Mutational analysis of a minibinder designed against ExbD

The starting design was an 89-residue helical minibinder, modelled with its third and fourth helices lying against a helix and neighbouring strands of the biopolymer transporter ExbD from Chloroflexota.

Target sequence: MMSNNPDDFRIQSFDTPKLYELRVDGRLGRESASWFEDMTLTVDESTSPVQTVIQGHIRDEAALYGLISRIRDLGLTLLSVNRVEKEEDS

Starting design: SEELRRRYRRYVEELKAYLRENAGPDAERAVRYVEELEALGDPDPWTLVVTIAIAQIVVEGGDEESRAAGVNLYRYLLEDVRARKAAAQ

On binder helix 3, W46, V49, V50, A53 and I57 covered a surface formed by target I68, R72, L78, L79, V81 and Y20. Helix 4 ran along target E61, A62 and Y65, while binder E65 and S66 made polar contacts with target K18 and R83. All structures and effects on binding were computed, and none was tested experimentally. Each variant was made from, and compared with, the best design so far, termed the reference. Mutated positions always belong to the binder.

1. The first variant changed W to D at position 46, where the indole had rested against target I68 and R72. The mutation was predicted to be severely damaging. No reliable binding arrangement emerged, probably because a short, charged side chain could not replace a broad ring on these nonpolar surfaces.

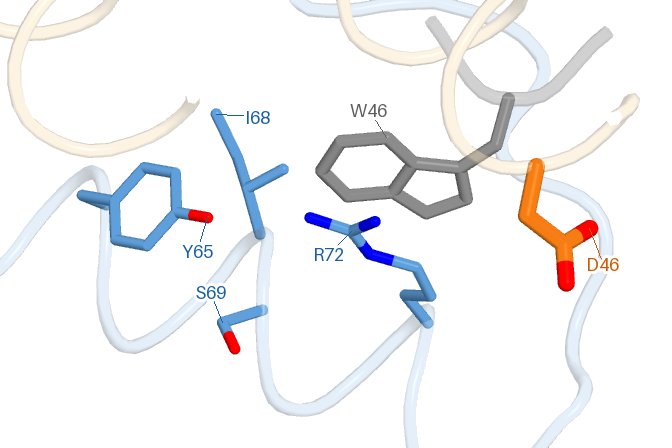
W to D at position 46 beside target Y65, I68, S69 and R72, with the old side chain gray, the new one orange and target residues blue. Only one of the repeated predictions is pictured each time, with dashes for its possible hydrogen bonds; some don't hold up in repeat predictions, and the text doesn't count them.

2. D to Y at position 26 and R to S at position 29, neither in steady target contact, accompanied D to G at position 80, which had hydrogen-bonded to target Y65. Binding was predicted to weaken greatly, and the binder could not be placed with confidence. Losing that bond or loosening helix 4 with glycine might have contributed, although no mutation was isolated.

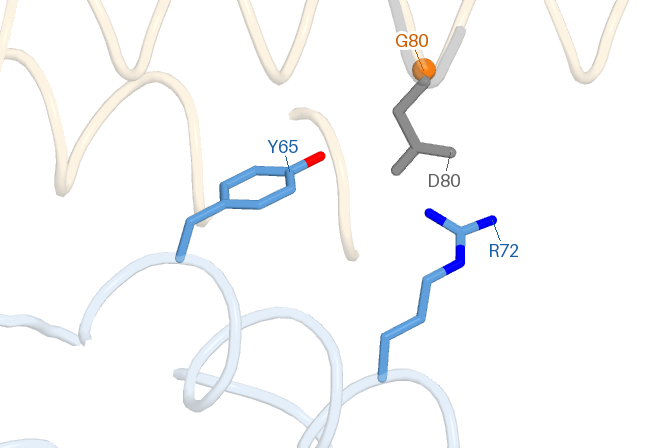
D to G at position 80, with target Y65 and R72.

3. Y to L at position 76 replaced a helix 4 ring that lay on target E61, A62 and Y65. This was predicted to be tolerated, and the reference was retained. Leucine kept only the Y65 contact, while binder L73 gained one with target L64, suggesting that a smaller hydrophobic residue could suffice.

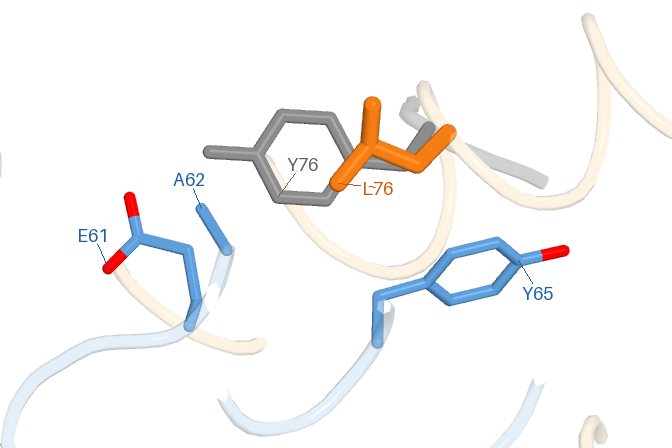
Y to L at position 76, with target E61, A62 and Y65.

4. This variant combined Y to L at position 33, off the interface, L to F at position 73, against target E61 and Y65, and R to Q at position 84, against target R72. It was predicted to diminish binding. F73 met target L64, Y65 and I68, Q84 only grazed R72, and binder A69 lost target E61. Disturbed packing may have outweighed any relief of repulsion between the arginines.

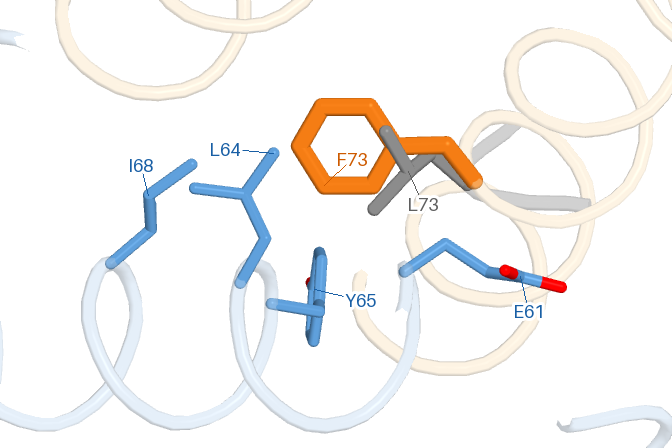
L to F at position 73, among target E61, L64, Y65 and I68.

5. E to R at position 14, which had no steady partner, was paired with A to V at position 68, which had brushed target S13. The pair was predicted to strengthen binding and became the reference. V68 packed against target R10 and I11, whereas R14 stayed off the interface. The added nonpolar contact was the more visible explanation, though the charge reversal could also have mattered.

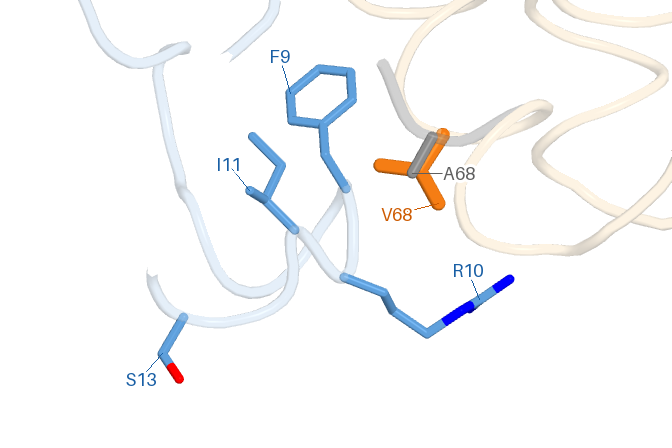
A to V at position 68, with target F9, R10, I11 and S13.

6. R to W at position 29 altered a helix 2 residue in marginal contact with target D8 and F9. Predicted binding weakened sharply. Tryptophan lay on target D7 and D8, and binder D63 gained a salt bridge to target R83, but binder W46 lost target L78. This acidic stretch plausibly suited a positive side chain better than a neutral one.

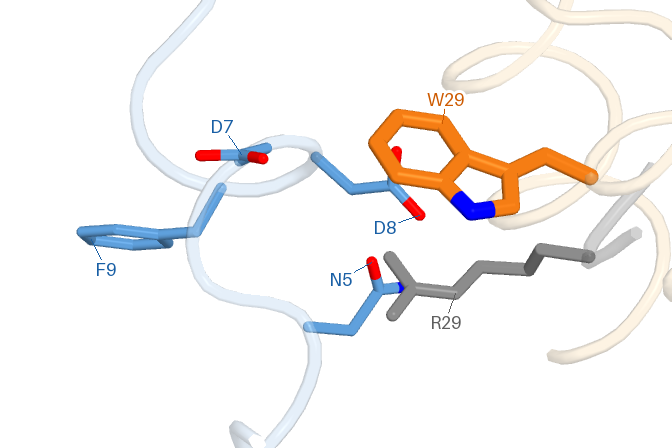
R to W at position 29, near target N5, D7, D8 and F9.

7. Three residues without steady target contacts were mutated: L to I at position 37, V to A at position 71 and Y to L at position 74. The combination was predicted to be advantageous and was carried forward. None of the new residues engaged the target either, so contacts did not explain the gain; packing within the binder may have changed.

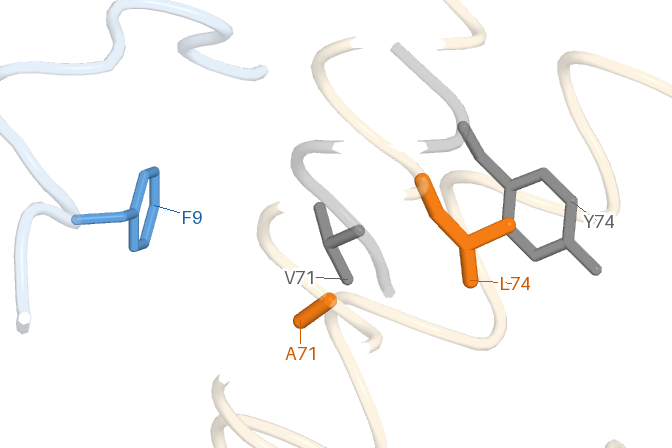
V to A at position 71 and Y to L at position 74, with target F9.

8. V to I at position 49 and V to A at position 50 joined Y to F at position 76. V49 had contacted target L78 and L79, V50 had grazed target Y65, I68 and L78, and Y76 had covered target E61, A62 and Y65. The variant was predicted to be highly damaging. The binder shifted, I49 kept only L78, and A50 disengaged. Since F76 retained its partners, the reshaping of helix 3 seemed the likelier cause.

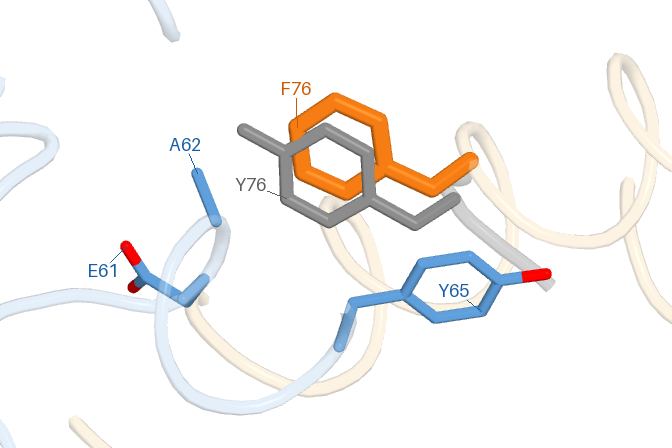
Y to F at position 76, with target E61, A62 and Y65.

9. A to L at position 53, facing target V81, came with E to D at position 65, salt-bridged to target K18. Together they were predicted to diminish binding greatly. D65 kept the bridge, but L53 lay on target L78 and S80 in a shifted complex. Despite new contacts elsewhere, binder W46 lost target Y65, and binder V49 lost target L78 and L79. Leucine may have been too bulky to sit against the strand.

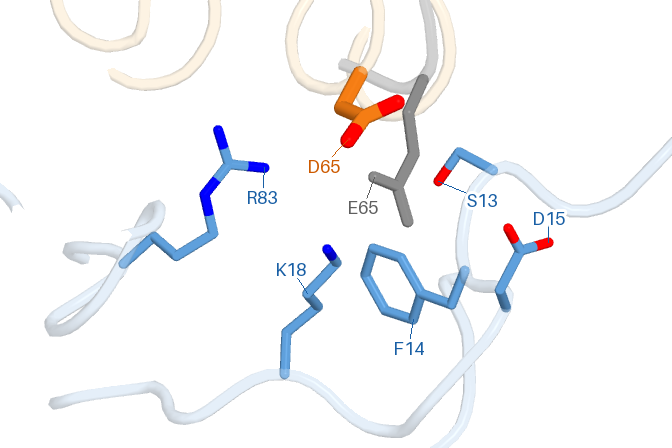
E to D at position 65, near target F14, D15, K18 and R83.

10. The next variant carried R to M at position 32, off the interface, Q to H at position 56, hydrogen-bonded to target N82, and L to F at position 77, lightly touching target Y65. Binding was predicted to be much weaker. F77 packed against Y65, but H56 found no steady partner and binder V49 lost target L79. Histidine perhaps lacked the reach of the glutamine amide, though its share of the loss was unresolved.

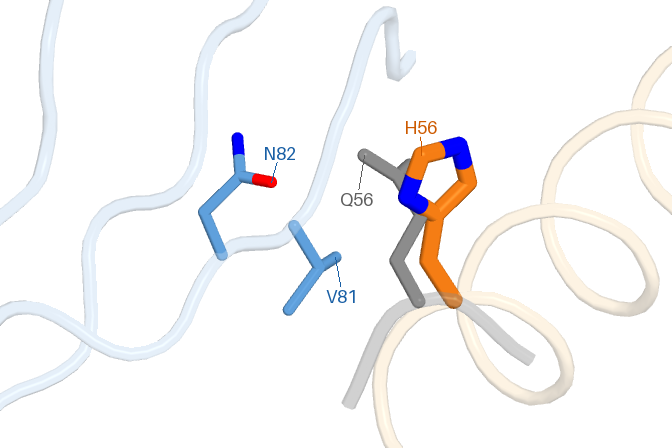
Q to H at position 56, with target V81 and N82.

11. D to T at position 63, a loop residue skimming target R83, was combined with L to F at position 73, seated on target E61, L64 and Y65. The predicted effect was severely damaging. The binder moved, T63 made no steady contact, F73 kept only E61, and binder W46, I57 and S66 lost target Y65, Y20 and R83, respectively. As in variant 4, a rigid ring may have fitted the leucine site poorly.

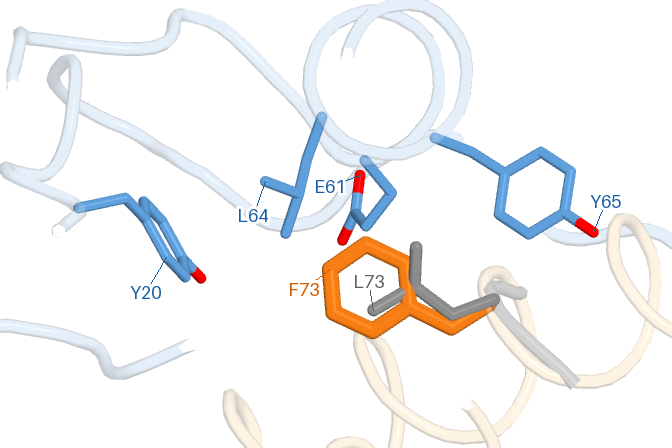
L to F at position 73, with target Y20, E61, L64 and Y65.

12. Helix 4 received S to Y at position 66, N to Y at position 72 and Y to N at position 76. S66 and N72 had hydrogen-bonded to target R83 and E61, respectively, and Y76 had spanned target E61, A62 and Y65. The set was predicted to weaken binding. Y66 kept its bond and reached target F14, Y72 packed against target F9, E61 and A62 without a hydrogen bond, and N76 retained only Y65. The added rings apparently did not offset the losses, which included packing of binder W46 and D80 against target Y65.

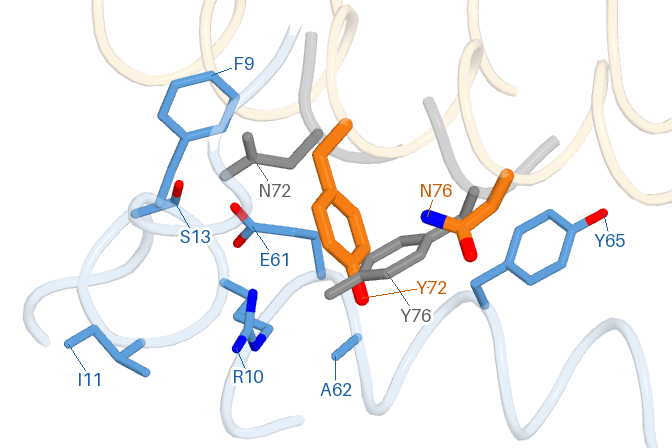
N to Y at position 72 and Y to N at position 76, with target F9, E61, A62 and Y65.

13. N to K at position 72, hydrogen-bonded to target E61, accompanied L to M at position 73, against target E61, L64 and Y65. Predicted binding diminished. K72 formed a salt bridge with E61 and touched target F9, and M73 kept the leucine's partners. However, binder W46, V49 and I57 lost target Y65, L79 and Y20, suggesting that local gains came at the expense of helix 3.

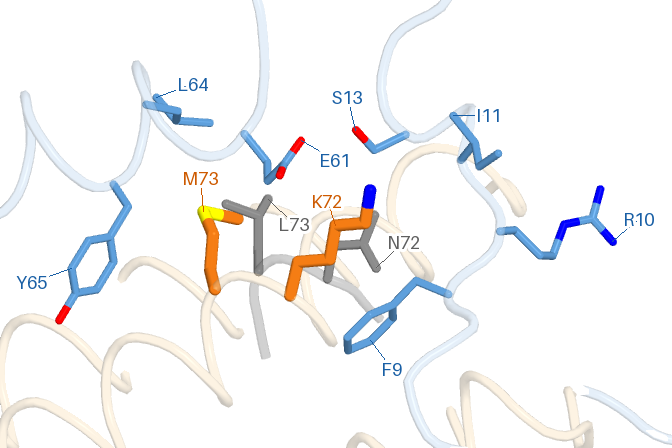
N to K at position 72 and L to M at position 73, with target F9, E61, L64 and Y65.

14. E to D at position 65, now made alone, shortened the side chain bridging to target K18. It was predicted to be damaging. D65 had no steady partner, binder S66 lost its bond to target R83, and binder V49 lost target L79. Aspartate probably reached K18 less readily, having done so in variant 9 within a shifted complex.

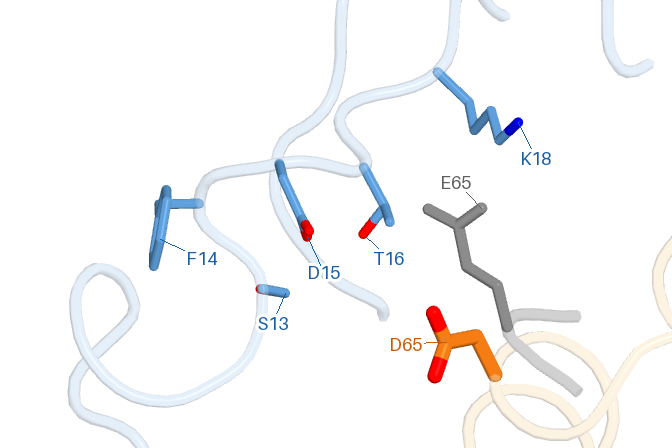
E to D at position 65, beside target S13, F14, D15 and K18.

15. L to R at position 73 and Y to F at position 76 changed residues that together covered target E61, A62, L64 and Y65. Binding was predicted to weaken drastically, and no dependable complex was obtained. Burying a charge beside target L64 seemed a likelier cause than removing a hydroxyl, since position 76 had tolerated leucine.

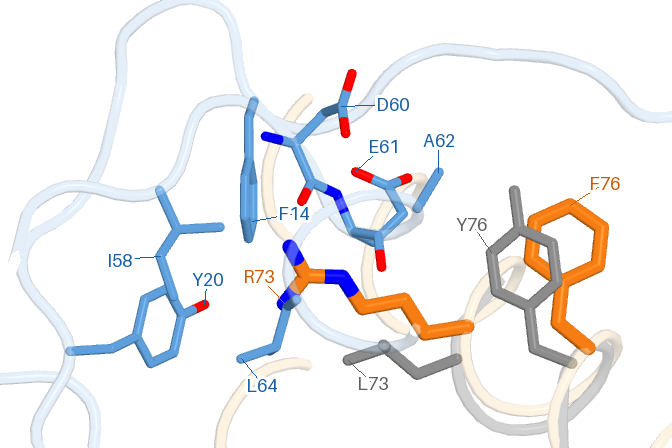
L to R at position 73 and Y to F at position 76, overlaid on the reference pose near target E61, A62 and L64.

16. A to G at position 53 removed the methyl group resting on target V81. The mutation was predicted to boost binding and entered the reference. Glycine made only faint contact with V81, so no new interaction explained the gain. Less bulk may have let helix 3 settle more comfortably, consistent with the result for leucine in variant 9.

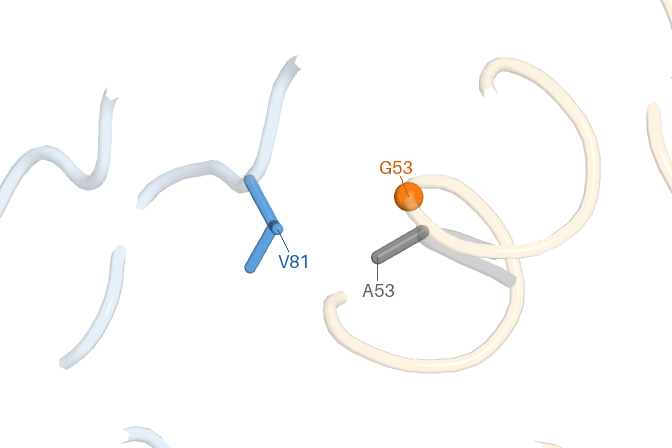
A to G at position 53, with target V81.

17. I to A at position 57, against target Y20, was paired with E to T at position 60, just touching target E88. Predicted binding was essentially unchanged, and the reference stood. A57 contacted target Y20 and R83, and T60 met target E85. Binder Q56 packed against target N82 and moved its hydrogen bond to the backbone of target R83, a rearrangement that may have compensated for the smaller side chains.

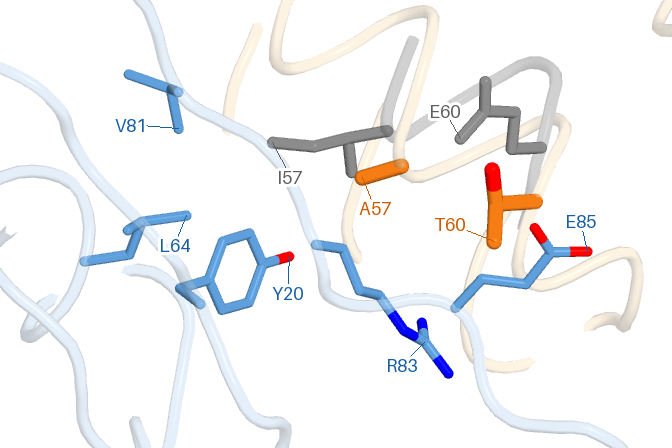
I to A at position 57 and E to T at position 60, with target Y20, R83 and E85.

18. E to R at position 65 was made with S to W at position 66. E65 had bridged to target K18 beside target F14 and D15, and S66 had hydrogen-bonded to target R83. The pair was predicted to be tolerated but was not carried forward. R65 kept F14, while W66 spread over target F14, K18, Y20 and R83. Broader packing, and perhaps relief of repulsion from D15, seemed to balance the lost polar bonds.

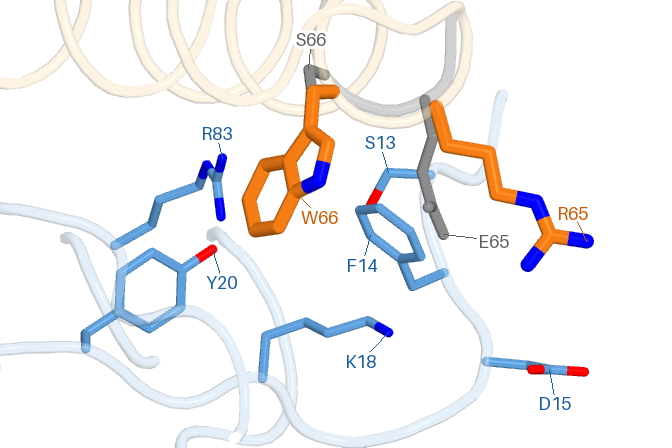
E to R at position 65 and S to W at position 66, with target F14, D15, K18, Y20 and R83.

19. L to D at position 77, at the edge of target Y65, came with R to K at position 84, alongside target R72. The variant was predicted to diminish binding. D77 still grazed Y65, K84 disengaged, binder W46 exchanged target Y65 for I71, and binder V50 lost target I68. Either a carboxylate beside this nonpolar patch or the loss of arginine packing could have been responsible.

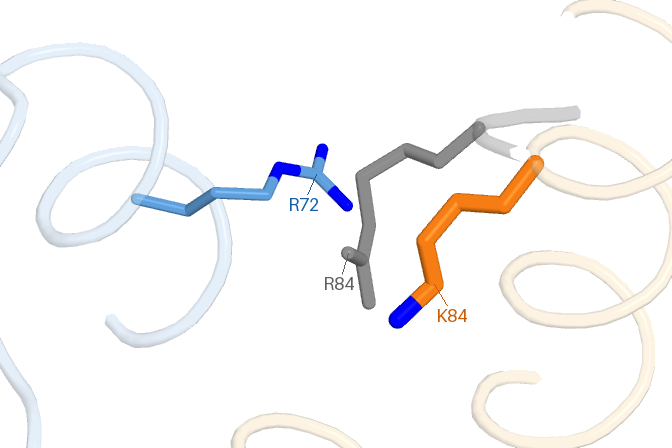
R to K at position 84, with target R72.

The best design overall was variant 16, predicted to bind far more strongly than the start through a confidently modelled interface. It carried E to R at position 14, L to I at position 37, A to G at position 53, A to V at position 68, V to A at position 71 and Y to L at position 74.

Final design: SEELRRRYRRYVERLKAYLRENAGPDAERAVRYVEEIEALGDPDPWTLVVTIGIAQIVVEGGDEESRVAGANLLRYLLEDVRARKAAAQ

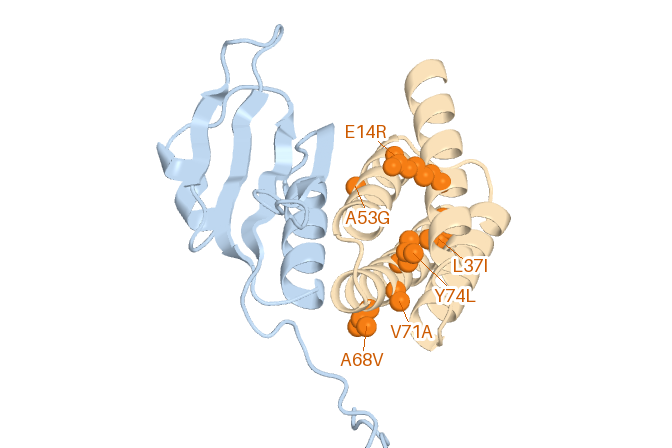
The final complex, with the target pale blue, the binder pale orange and side chains that differ from the start as orange spheres.

The predictions favored hydrophobic coverage of the target helix and adjacent strand: tryptophan at binder position 46 over target Y65, I68, R72 and L78, valines at positions 49 and 50, and leucine at position 73 against target L64 and Y65. Binder position 53 did best with glycine, position 76 accepted tyrosine or leucine, and valine at position 68 belonged to an advantageous pair. Around this core, binder Q56, E65, S66 and D80 supplied polar partners for target N82, K18, R83 and Y65, respectively, with D80 also bridging to target R72. The bonds at positions 65 and 66 could be traded for broad aromatic packing.

The predictions disfavored aspartate at binder positions 46 and 65 and tryptophan at position 29. On the less direct evidence of combined mutations, they also argued against bulk at position 53, a ring or charge at position 73, and glycine at position 80. New local contacts were generally not favored when they came with a loss of helix 3 packing on the target.